The binder covers a surface of a putative bacterial Fis-like DNA-binding protein where two helices present a hydrophobic patch and the loop between them carries mostly acidic charges. The binder is an antibody Fv, and numbering is sequential along each chain shown. Its residues are marked HC or LC for the heavy or light chain, while unmarked residues belong to the target. However reasonable they look, all structures and binding effects here are computed, not measured.

Target sequence: MQPRTHQNKRSDARADSSGRENELSSTVRKVMKQYFKDLDGEKTVDVYAMVLACVEKPMLEVVMNHAQGNQTKAAELLGINRNTLRKKLQEHGIE

Starting design: VH: QVQLVQSGAEVKKPGASVKVSCKASGYTKTNKIRHWVRQAPGQGLEWMGRIDPGFDYPKYAPRLQDRVTMTRDTSTSTVYMELSSLRSEDTAVYYCARYLKEKYDDRFVWGQGTTVTVSS VL: DVVMTQSPLSLPVTLGQPASISCKSSQSYYYDDGYTYFNWFQQRPGQSPRRLIYKVSNRDSGVPDRFSGSGSGTDFTLKISRVEAEDVGVYYCMQSWNGFSTFGQGTRLEIK

A model of the two together, with the target as the first chain:
Amino acid sequence: MQPRTHQNKRSDARADSSGRENELSSTVRKVMKQYFKDLDGEKTVDVYAMVLACVEKPMLEVVMNHAQGNQTKAAELLGINRNTLRKKLQEHGIE
Amino acid sequence: QVQLVQSGAEVKKPGASVKVSCKASGYTKTNKIRHWVRQAPGQGLEWMGRIDPGFDYPKYAPRLQDRVTMTRDTSTSTVYMELSSLRSEDTAVYYCARYLKEKYDDRFVWGQGTTVTVSS
Amino acid sequence: DVVMTQSPLSLPVTLGQPASISCKSSQSYYYDDGYTYFNWFQQRPGQSPRRLIYKVSNRDSGVPDRFSGSGSGTDFTLKISRVEAEDVGVYYCMQSWNGFSTFGQGTRLEIK
């Protein structure tokens, strides 16, 4: 194909996406805004861990299904080592 | 008007489990944290834990964490408390409760209580 | 673990007189928002508990103004300026920290 010396014309491109948030990001934002609104002054705790666990579990379930239960293949797809994946699967009760 | 309606009384043998439900009725938000509190006959209140049903996130009293599980069903605005390996000391009234904040109404709402009796 | 200690455990009071209930926590809890999540509950005979006071000194809706809460650090107080017959019951303090809550052992208020 063409040589790597070909000029890159997109060096000045700017992301114009302030109003075009992707669906996953906008769903997290919407759910979290409603969550804080619904607290009604009650103290929340562990928001970071709580939200991450909610997102992490379905992500792991979908990837494990795609990998047909193969933990090595799933770990490769996720970009994490197999021992890390096994620990996370155990934490979420996924078999 | 928001109400918390709990499941009915239960009689259990030692070693069994019990699962108590707490349903929010009326127009209500599903994200409301529910607390579980129990009271043995003639005794004081004991906080058992809470669940944040919006994120399915429980926190348990350390004394009970090995035996208690709290879950939720957001489609019915219901939370559950399950206590396993029951002993006679678990005989109590079990309450769920939540914080309520409305425009002119700021209070802590309690369910009617569920009596669980553990006997041989 | 947090221990909440109430005194007295039994409080006989003459109608119309003031009453005071003390609660000490084994640890002092402050959040960066400037609040202490310290509550008082009342349980009348045969009834579910009712919250009276939240965040140390704020009354729940419908709680008479004869009830007041105060305190800071590890020492908290519930006062009833004039005890009425309907005030008979058990009073519990409770403190919340890091998503956990702990009740005191209760103070039984009776009319003598």
């Amino acid at each position: 194909m063409q040589p790597r010396t070909h000029q890159n014309k997109r060096s000045d491109a700017r992301a114009d996406s302030s109003g075009r948030e992707n669906e996953l990001s906008s769903t997290v934002r919407k759910v979290m805004k409603q969550y804080f609104k619904d607290l009604d002054g009650e103290k929340t705790v562990d928001v970071y861990a709580m939200v991450l666990a909610c997102v992490e579990k379905p992500m792991l379930e979908v990837v494990m299904n795609h990998a047909q239960g193969n933990q090595t293949k799933a770990a490769e797809l996720l970009g994490i080592n197999r021992n890390t994946l096994r620990k996370k699967l155990q934490e979420h009760g996924i078999e | 008007q928001v109400q918390l309606v709990q499941s009915g009384a239960e009689v259990k043998k030692p070693g069994a489990s019990v699962k108590v439900s707490c349903k929010a009725s009326g127009y209500t938000k599903t994200n409301k944290i529910r607390h579980w509190v129990r009271q043995a006959p003639g005794q004081g209140l004991e906080w058992m834990g809470r669940i944040d049903p919006g994120f399915d996130y429980p926190k348990y009293a350390p004394r009970l964490q090995d035996r208690v599980t709290m879950t939720r069903d957001t489609s019915t605005s219901t939370v559950y408390m399950e206590l396993s390996s029951l002993r006679s000391e678990d005989t109590a009234v079990y309450y769920c409760a939540r914080y309520l904040k409305e425009k002119y109404d700021d209070r802590f709402v309690w369910g009617q209580g569920t009596t669980v009796t553990v006997s041989s | 673990d947090v221990v909440m200690t109430q005194s007295p455990l039994s409080l006989p009071v003459t109608l119309g007189q003031p009453a005071s209930i003390s609660c000490k926590s084994s640890q002092s809890y402050y959040y960066d928002d400037g609040y202490t999540y310290f509550n008082w509950f009342q349980q009348r005979p045969g009834q579910s508990p009712r919250r009276l006071i939240y965040k140390v000194s704020n009354r729940d809706s419908g709680v008479p103004d004869r009830f007041s809460g105060s305190g800071s650090g590890t020492d908290f107080t519930l006062k009833i300026s004039r005890v009425e017959a309907e005030d008979v019951g058990v009073y519990y303090c409770m403190q919340s920290w890091n998503g956990f809550s702990t009740f005191g052992q209760g103070t039984r208020l009776e009319i003598k």

In the starting design, which is the first lead, HC Phe55 lies against Val31, Tyr35, Met50, Val51 and Cys54. Nearby, HC Asp52 hydrogen-bonds to Tyr35, and HC Tyr57 and HC Lys59 engage Asp46. HC Lys29 and HC Lys32 meet Asp38 and Asp40, HC His35 hydrogen-bonds to Glu42, and CDR-L1 holds Lys43.

## Variant 1: HC 33 and 57, LC 98

Computed binding goes down with HC I33N/Y57V plus LC N98Q. In the current lead, HC Ile33 rests on Glu42, HC Tyr57 hydrogen-bonds to Asp46 while covering Met50, and LC Asn98 grazes Val45 and Asp46. Valine cannot supply that hydrogen bond, but the variant has no reliable placement to show which change matters.

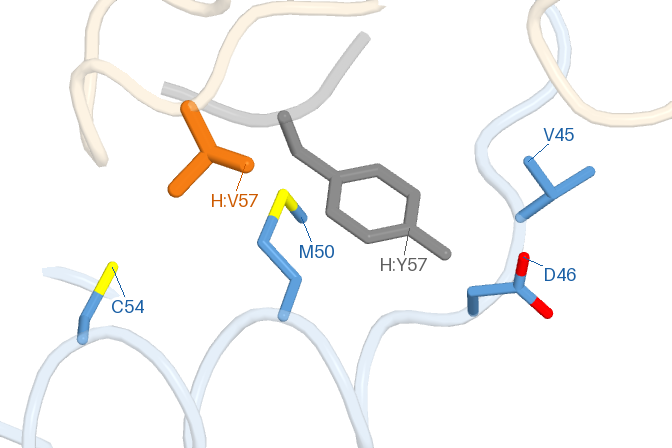
HC Y57V is shown near Asp46, Met50 and Cys54, with the old side chain gray, the new one orange and target residues blue. Only one of the repeated predictions is pictured each time, with dashes for its possible hydrogen bonds; the text follows the consensus of the predictions, so the two can differ.

## Variant 2: HC 33 and 35

HC I33Q/H35A is a poorer predicted binder than the starting design. Both original CDR-H1 residues meet Glu42, the isoleucine by packing and the histidine by a hydrogen bond. The new contacts are uncertain, though alanine plausibly leaves the carboxylate short of a partner.

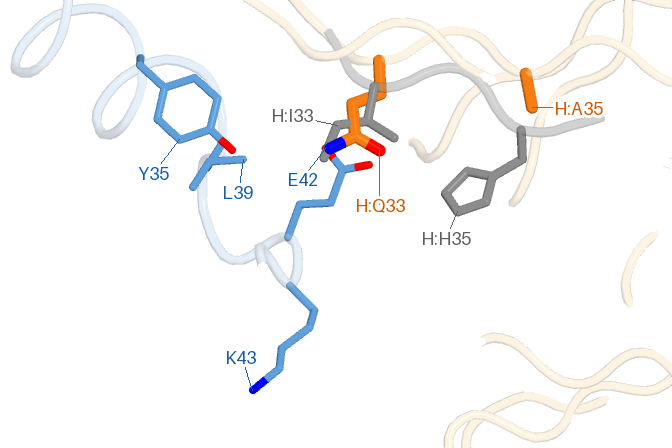
HC I33Q/H35A is shown with Tyr35, Leu39, Glu42 and Lys43.

## Variant 3: HC 31

Predicted binding is essentially unchanged by HC N31R, which is not kept. The CDR-H1 asparagine only brushes Asp38, and arginine brushes Gln34 and Asp38 without forming a salt bridge. The added charge seems too peripheral to matter.

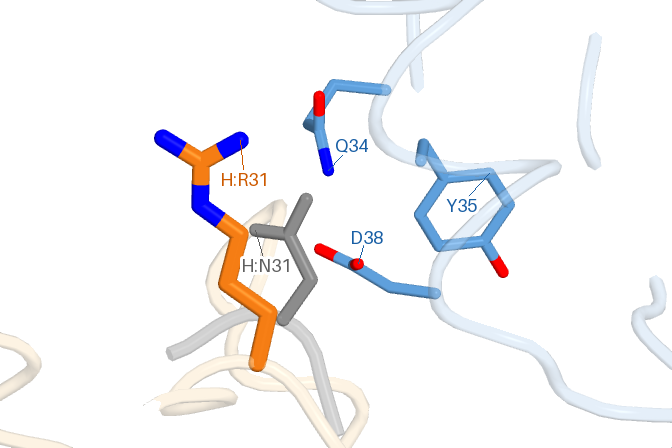
HC N31R is shown beside Gln34, Tyr35 and Asp38.

## Variant 4: HC 99, LC 31 and 37

HC Y99F with LC Y31F/Y37R is predicted to be damaging. HC Tyr99 in CDR-H3 lies along Asp40, Gly41 and Glu42, while both LC tyrosines press against Lys43. An arginine beside that lysine could be repelled, but the complex is too uncertain to separate this from the loss of the tyrosine hydroxyls.

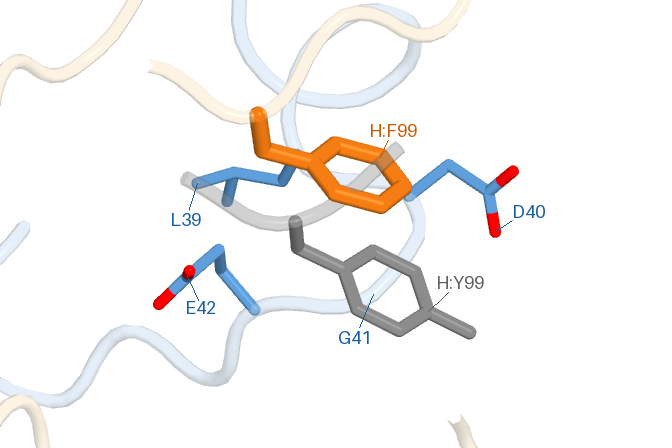
HC Y99F is shown with Leu39, Asp40, Gly41 and Glu42.

## Variant 5: HC 32 and 55

HC K32L/F55W is predicted to be tolerated without gain, so the starting design remains the current lead. Leucine gives up the lysine's salt bridge to Asp40 and its hydrogen bond to the Asp38 backbone. Tryptophan keeps the phenylalanine's contacts and adds Met32, while salt bridges appear from HC Arg50 to Glu42 and from HC Arg98 to Asp40. Gains and losses may cancel.

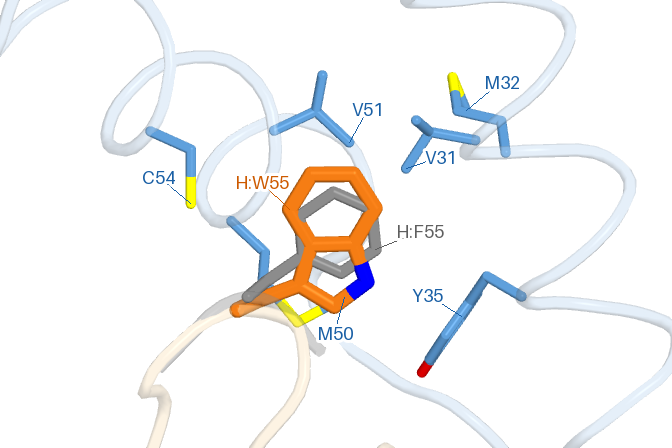
HC F55W is shown among Val31, Met32, Tyr35, Met50, Val51 and Cys54.

## Variant 6: HC 99, 104 and 106

Computed binding goes up with HC Y99A/Y104D/D106E, which becomes the current lead. Of the contacts made by HC Tyr99, alanine keeps only Glu42, and the other two CDR-H3 positions make no lasting contact before or after. Elsewhere, HC Lys32 gains a salt bridge to Asp38, HC Arg50 gains one to Glu42, and HC His35 settles against Glu42. Removing the ring may let the target loop seat better, although no mutation is tested alone.

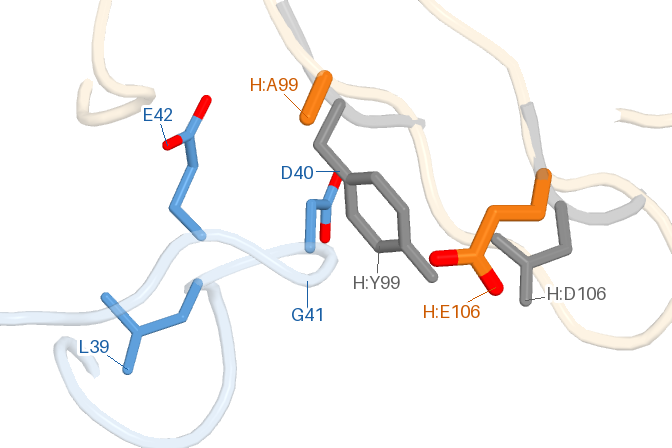
HC Y99A/D106E is shown with Leu39, Asp40, Gly41 and Glu42.

## Variant 7: LC 98

LC N98Q scores about level with the current lead and is not carried forward. Asparagine skims Val45 and Asp46, and the longer glutamine skims only Val45. Neither amide appears to contribute much from this CDR-L3 position at the rim.

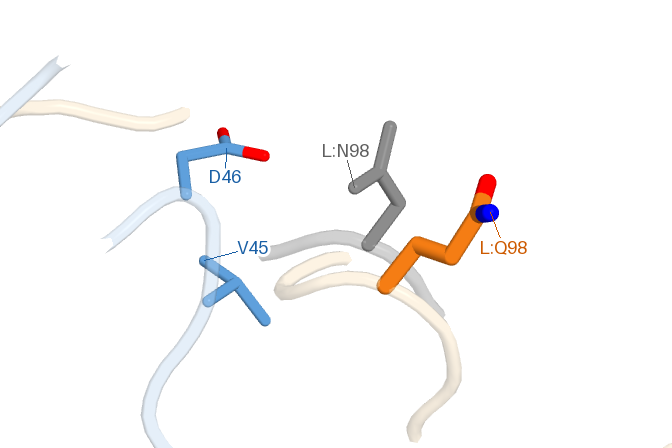
LC N98Q is shown beside Val45 and Asp46.

## Variant 8: HC 55

Predicted binding is reduced by HC F55L alone. The CDR-H2 phenylalanine spans the hydrophobic patch, from Val31 and Tyr35 on one helix to Met50, Val51 and Cys54 on the other. The variant cannot be placed with confidence, but leucine is smaller and lacks a flat ring, which suggests that hydrophobicity alone is insufficient here.

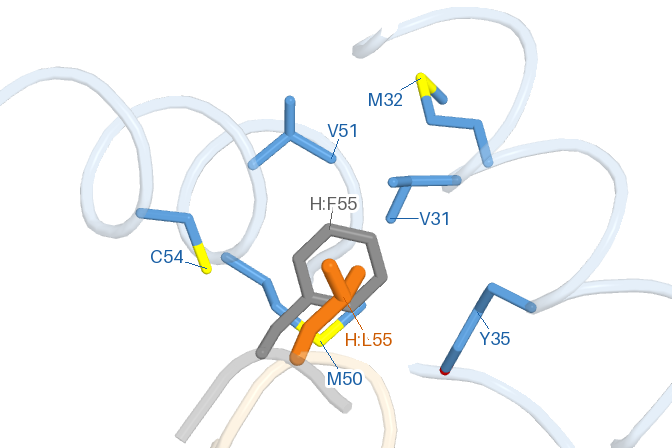
HC F55L is shown among Val31, Tyr35, Met50, Val51 and Cys54.

## Variant 9: HC 50, 100 and 101

HC R50W/L100N/K101H scores far below the current lead. In that lead, HC Arg50 pairs with Glu42 and hydrogen-bonds to the Lys43 backbone. HC Lys101 meets Asp40 through packing and a backbone hydrogen bond, while HC Leu100 hardly reaches it. No dependable arrangement emerges for the variant. Removing positive charges beside an acidic loop is a likely cost, as is the bulk of tryptophan.

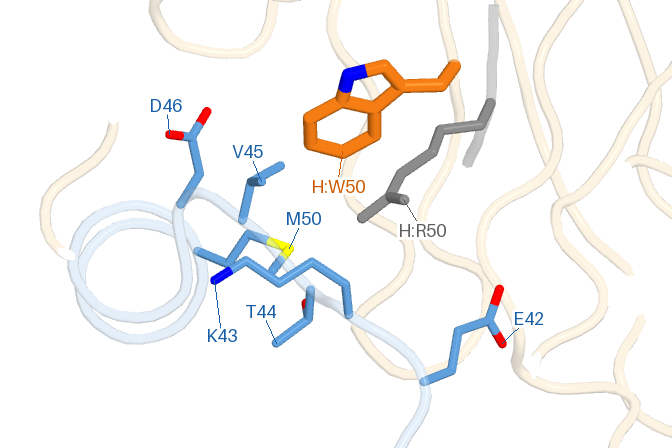
HC R50W is shown with Glu42, Lys43, Val45 and Asp46.

## Variant 10: HC 55, LC 98 and 99

Computed binding goes down sharply for HC F55L with LC N98L/G99V. The ring on the hydrophobic patch is lost again, and the new geometry is unresolved. The drop exceeds that for HC F55L alone, so the CDR-L3 mutations probably add a cost, which the original residues' faint contacts around Val45 do not explain.

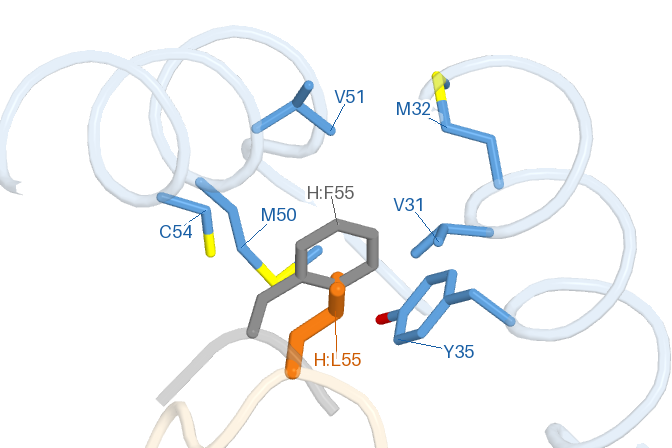
HC F55L is shown with Val31, Met32, Tyr35, Met50, Val51 and Cys54.

## Variant 11: HC 55 and 57

HC F55M/Y57E is a much poorer predicted binder. It removes both aromatic rings that cover Met50, along with the tyrosine's hydrogen bond to Asp46. With no trustworthy placement, the likely reading is that flexible methionine fills the patch less well and glutamate is repelled by Asp46.

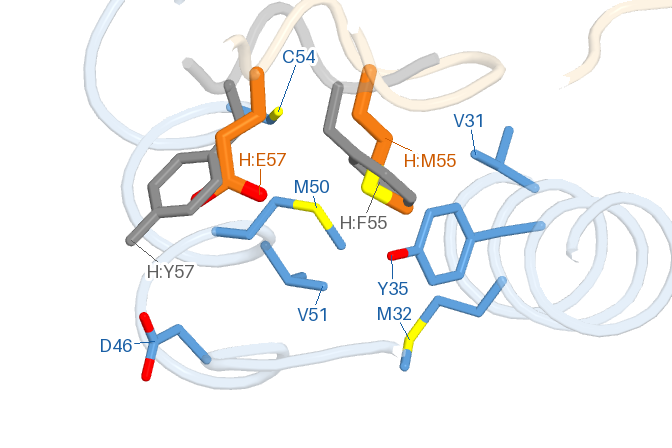
HC F55M/Y57E is shown with Val31, Tyr35, Asp46, Met50 and Cys54.

## Variant 12: HC 57

HC Y57I scores below the current lead. Isoleucine still lies against Met50 and reaches Cys54, but loses the packing and hydrogen bond with Asp46. HC Pro53 gains contact with Tyr35, while the salt bridge from HC Arg50 to Glu42 disappears. The added nonpolar contacts apparently do not repay the polar ones lost.

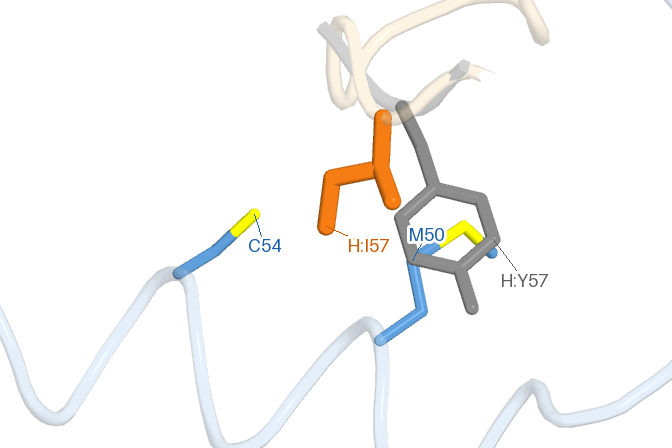
HC Y57I is shown near Met50 and Cys54, with the old binder laid onto the new pose.

## Variant 13: HC 57 and 108

HC Y57L/F108L is predicted to be severely damaging. Leucine, like isoleucine, cannot replace the tyrosine's hydrogen bond to Asp46. HC Phe108 makes only glancing contact with Glu42, so any cost there might come from weaker support of CDR-H3. The variant's own contacts are too uncertain to tell.

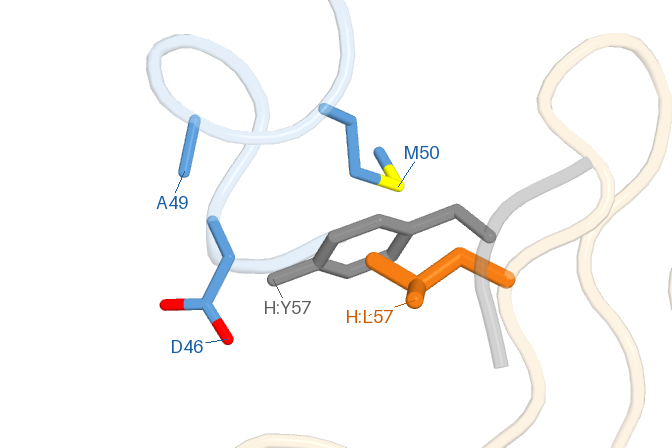
HC Y57L is shown beside Asp46, Ala49 and Met50.

## Variant 14: HC 52 and 57

With HC D52I/Y57R, predicted binding is greatly reduced. The original CDR-H2 side chains hydrogen-bond to Tyr35 and Asp46 respectively, and both touch Met50. Arginine could in principle pair with Asp46, but no convincing complex emerges, and the loss cannot be assigned to either mutation.

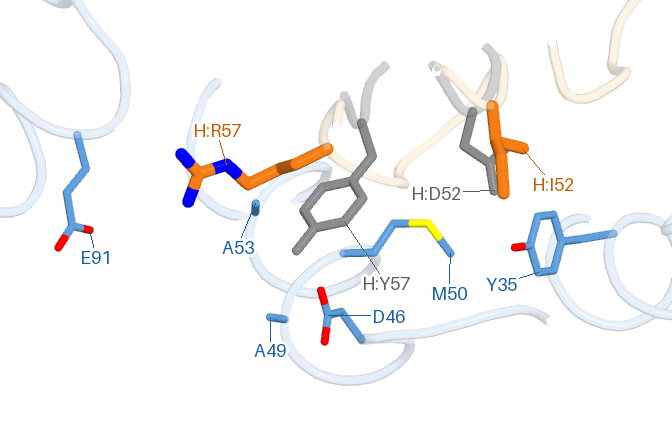
HC D52I/Y57R is shown near Tyr35, Asp46 and Met50, with the variant laid onto the earlier design's pose.

## Variant 15: HC 52, LC 37

Predicted binding is improved by HC D52T with LC Y37W, and both mutations join the current lead. Threonine stays against Tyr35 and Met50 without the aspartate's hydrogen bond, so that bond appears dispensable. In CDR-L1, tryptophan extends the tyrosine's contact with Lys43 to Gly41 and Glu42. Broader cover of the loop may help, as may removing a charge beside the hydrophobic patch.

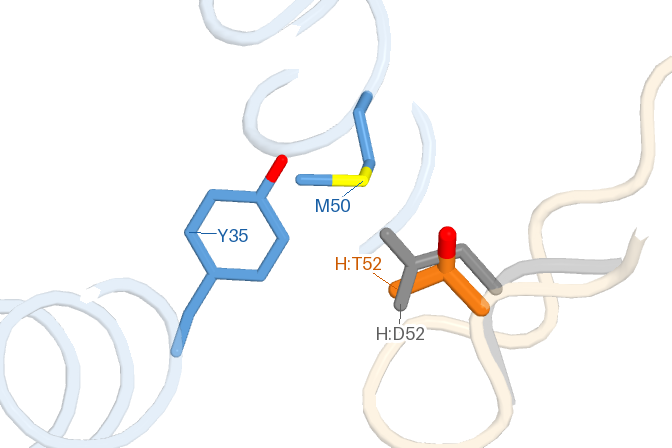
HC D52T is shown beside Tyr35 and Met50.

## Variant 16: LC 37

Computed binding goes down with LC W37D, so tryptophan stays. Its indole lies along Gly41, Glu42 and Lys43, whereas aspartate scarcely reaches Lys43 and forms no salt bridge. A broad packing surface seems to suit this position better than a short side chain of complementary charge.

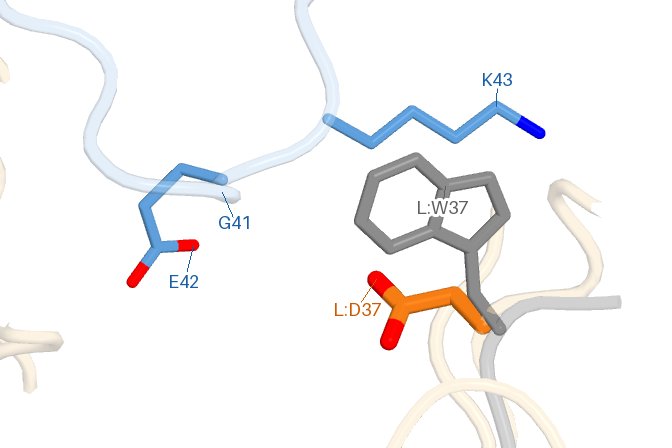
LC W37D is shown with Gly41, Glu42 and Lys43.

## Variant 17: HC 105

HC D105K is predicted to be advantageous and is carried forward. Neither side chain makes a persistent contact with the target, so contacts do not explain the gain. The charge reversal may favor approach to an acidic surface or alter the shape of CDR-H3.

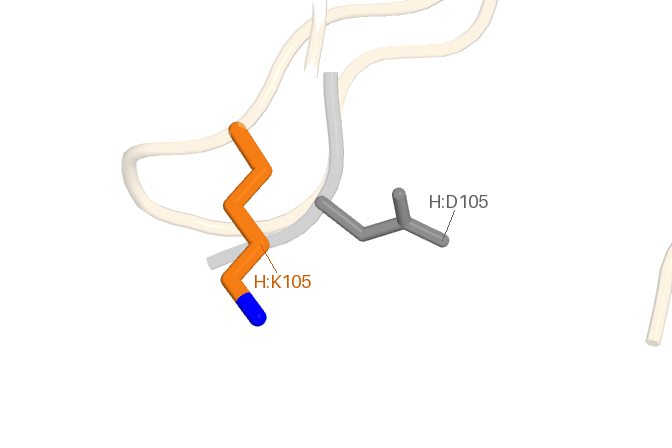
HC D105K is shown with no target residue close enough to be drawn.

## The resulting design

The best design overall is variant 17, which carries HC D52T/Y99A/Y104D/D105K/D106E and LC Y37W. It is a far better predicted binder than the starting design, though its interface is modelled with only moderate confidence.

Final sequence: VH: QVQLVQSGAEVKKPGASVKVSCKASGYTKTNKIRHWVRQAPGQGLEWMGRITPGFDYPKYAPRLQDRVTMTRDTSTSTVYMELSSLRSEDTAVYYCARALKEKDKERFVWGQGTTVTVSS VL: DVVMTQSPLSLPVTLGQPASISCKSSQSYYYDDGYTWFNWFQQRPGQSPRRLIYKVSNRDSGVPDRFSGSGSGTDFTLKISRVEAEDVGVYYCMQSWNGFSTFGQGTRLEIK

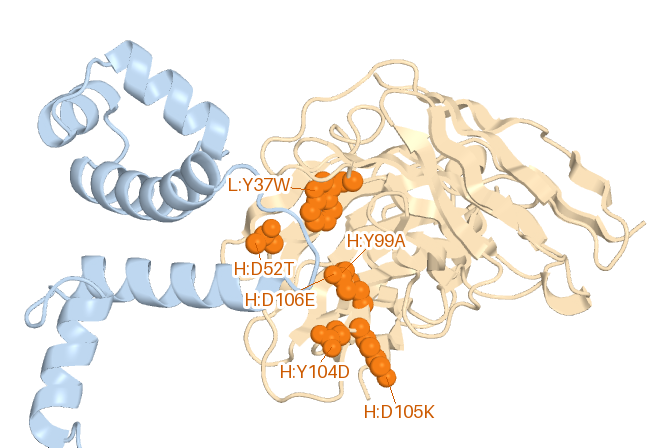
The whole final complex is shown with the target pale blue, the binder pale orange and side chains that differ from the start as orange spheres.

On the helices, the predictions favor a large aromatic residue at HC 55. Phenylalanine serves, and tryptophan is tolerated in the one combination tried. Beside it they favor tyrosine at HC 57, whose ring covers Met50 while it hydrogen-bonds to Asp46. A small, neutral threonine fits HC 52 against Tyr35 and Met50.

Around the acidic loop, they favor basic residues and hydrogen-bond donors. In the final model, HC Lys32 pairs with Asp38 and Asp40, HC Arg98 with Asp40 and HC Lys59 with Asp46, while HC His35 hydrogen-bonds to Glu42. HC Lys101 rests on Asp40, and HC Arg50 now lies against Val45 without its earlier salt bridge. The target's Lys43 takes acidic partners, LC Asp32 and LC Asp33, alongside a broad ring at LC 37. Lysine is preferred to aspartate at HC 105, and alanine suits HC 99, at least with its accompanying mutations.

The predictions argue against aliphatic residues at HC 55, replacing HC Tyr57, and trading the LC 37 ring for a charge. On the weaker evidence of combined mutations, they also discourage removing HC His35 or the positive charges at HC 50 and HC 101.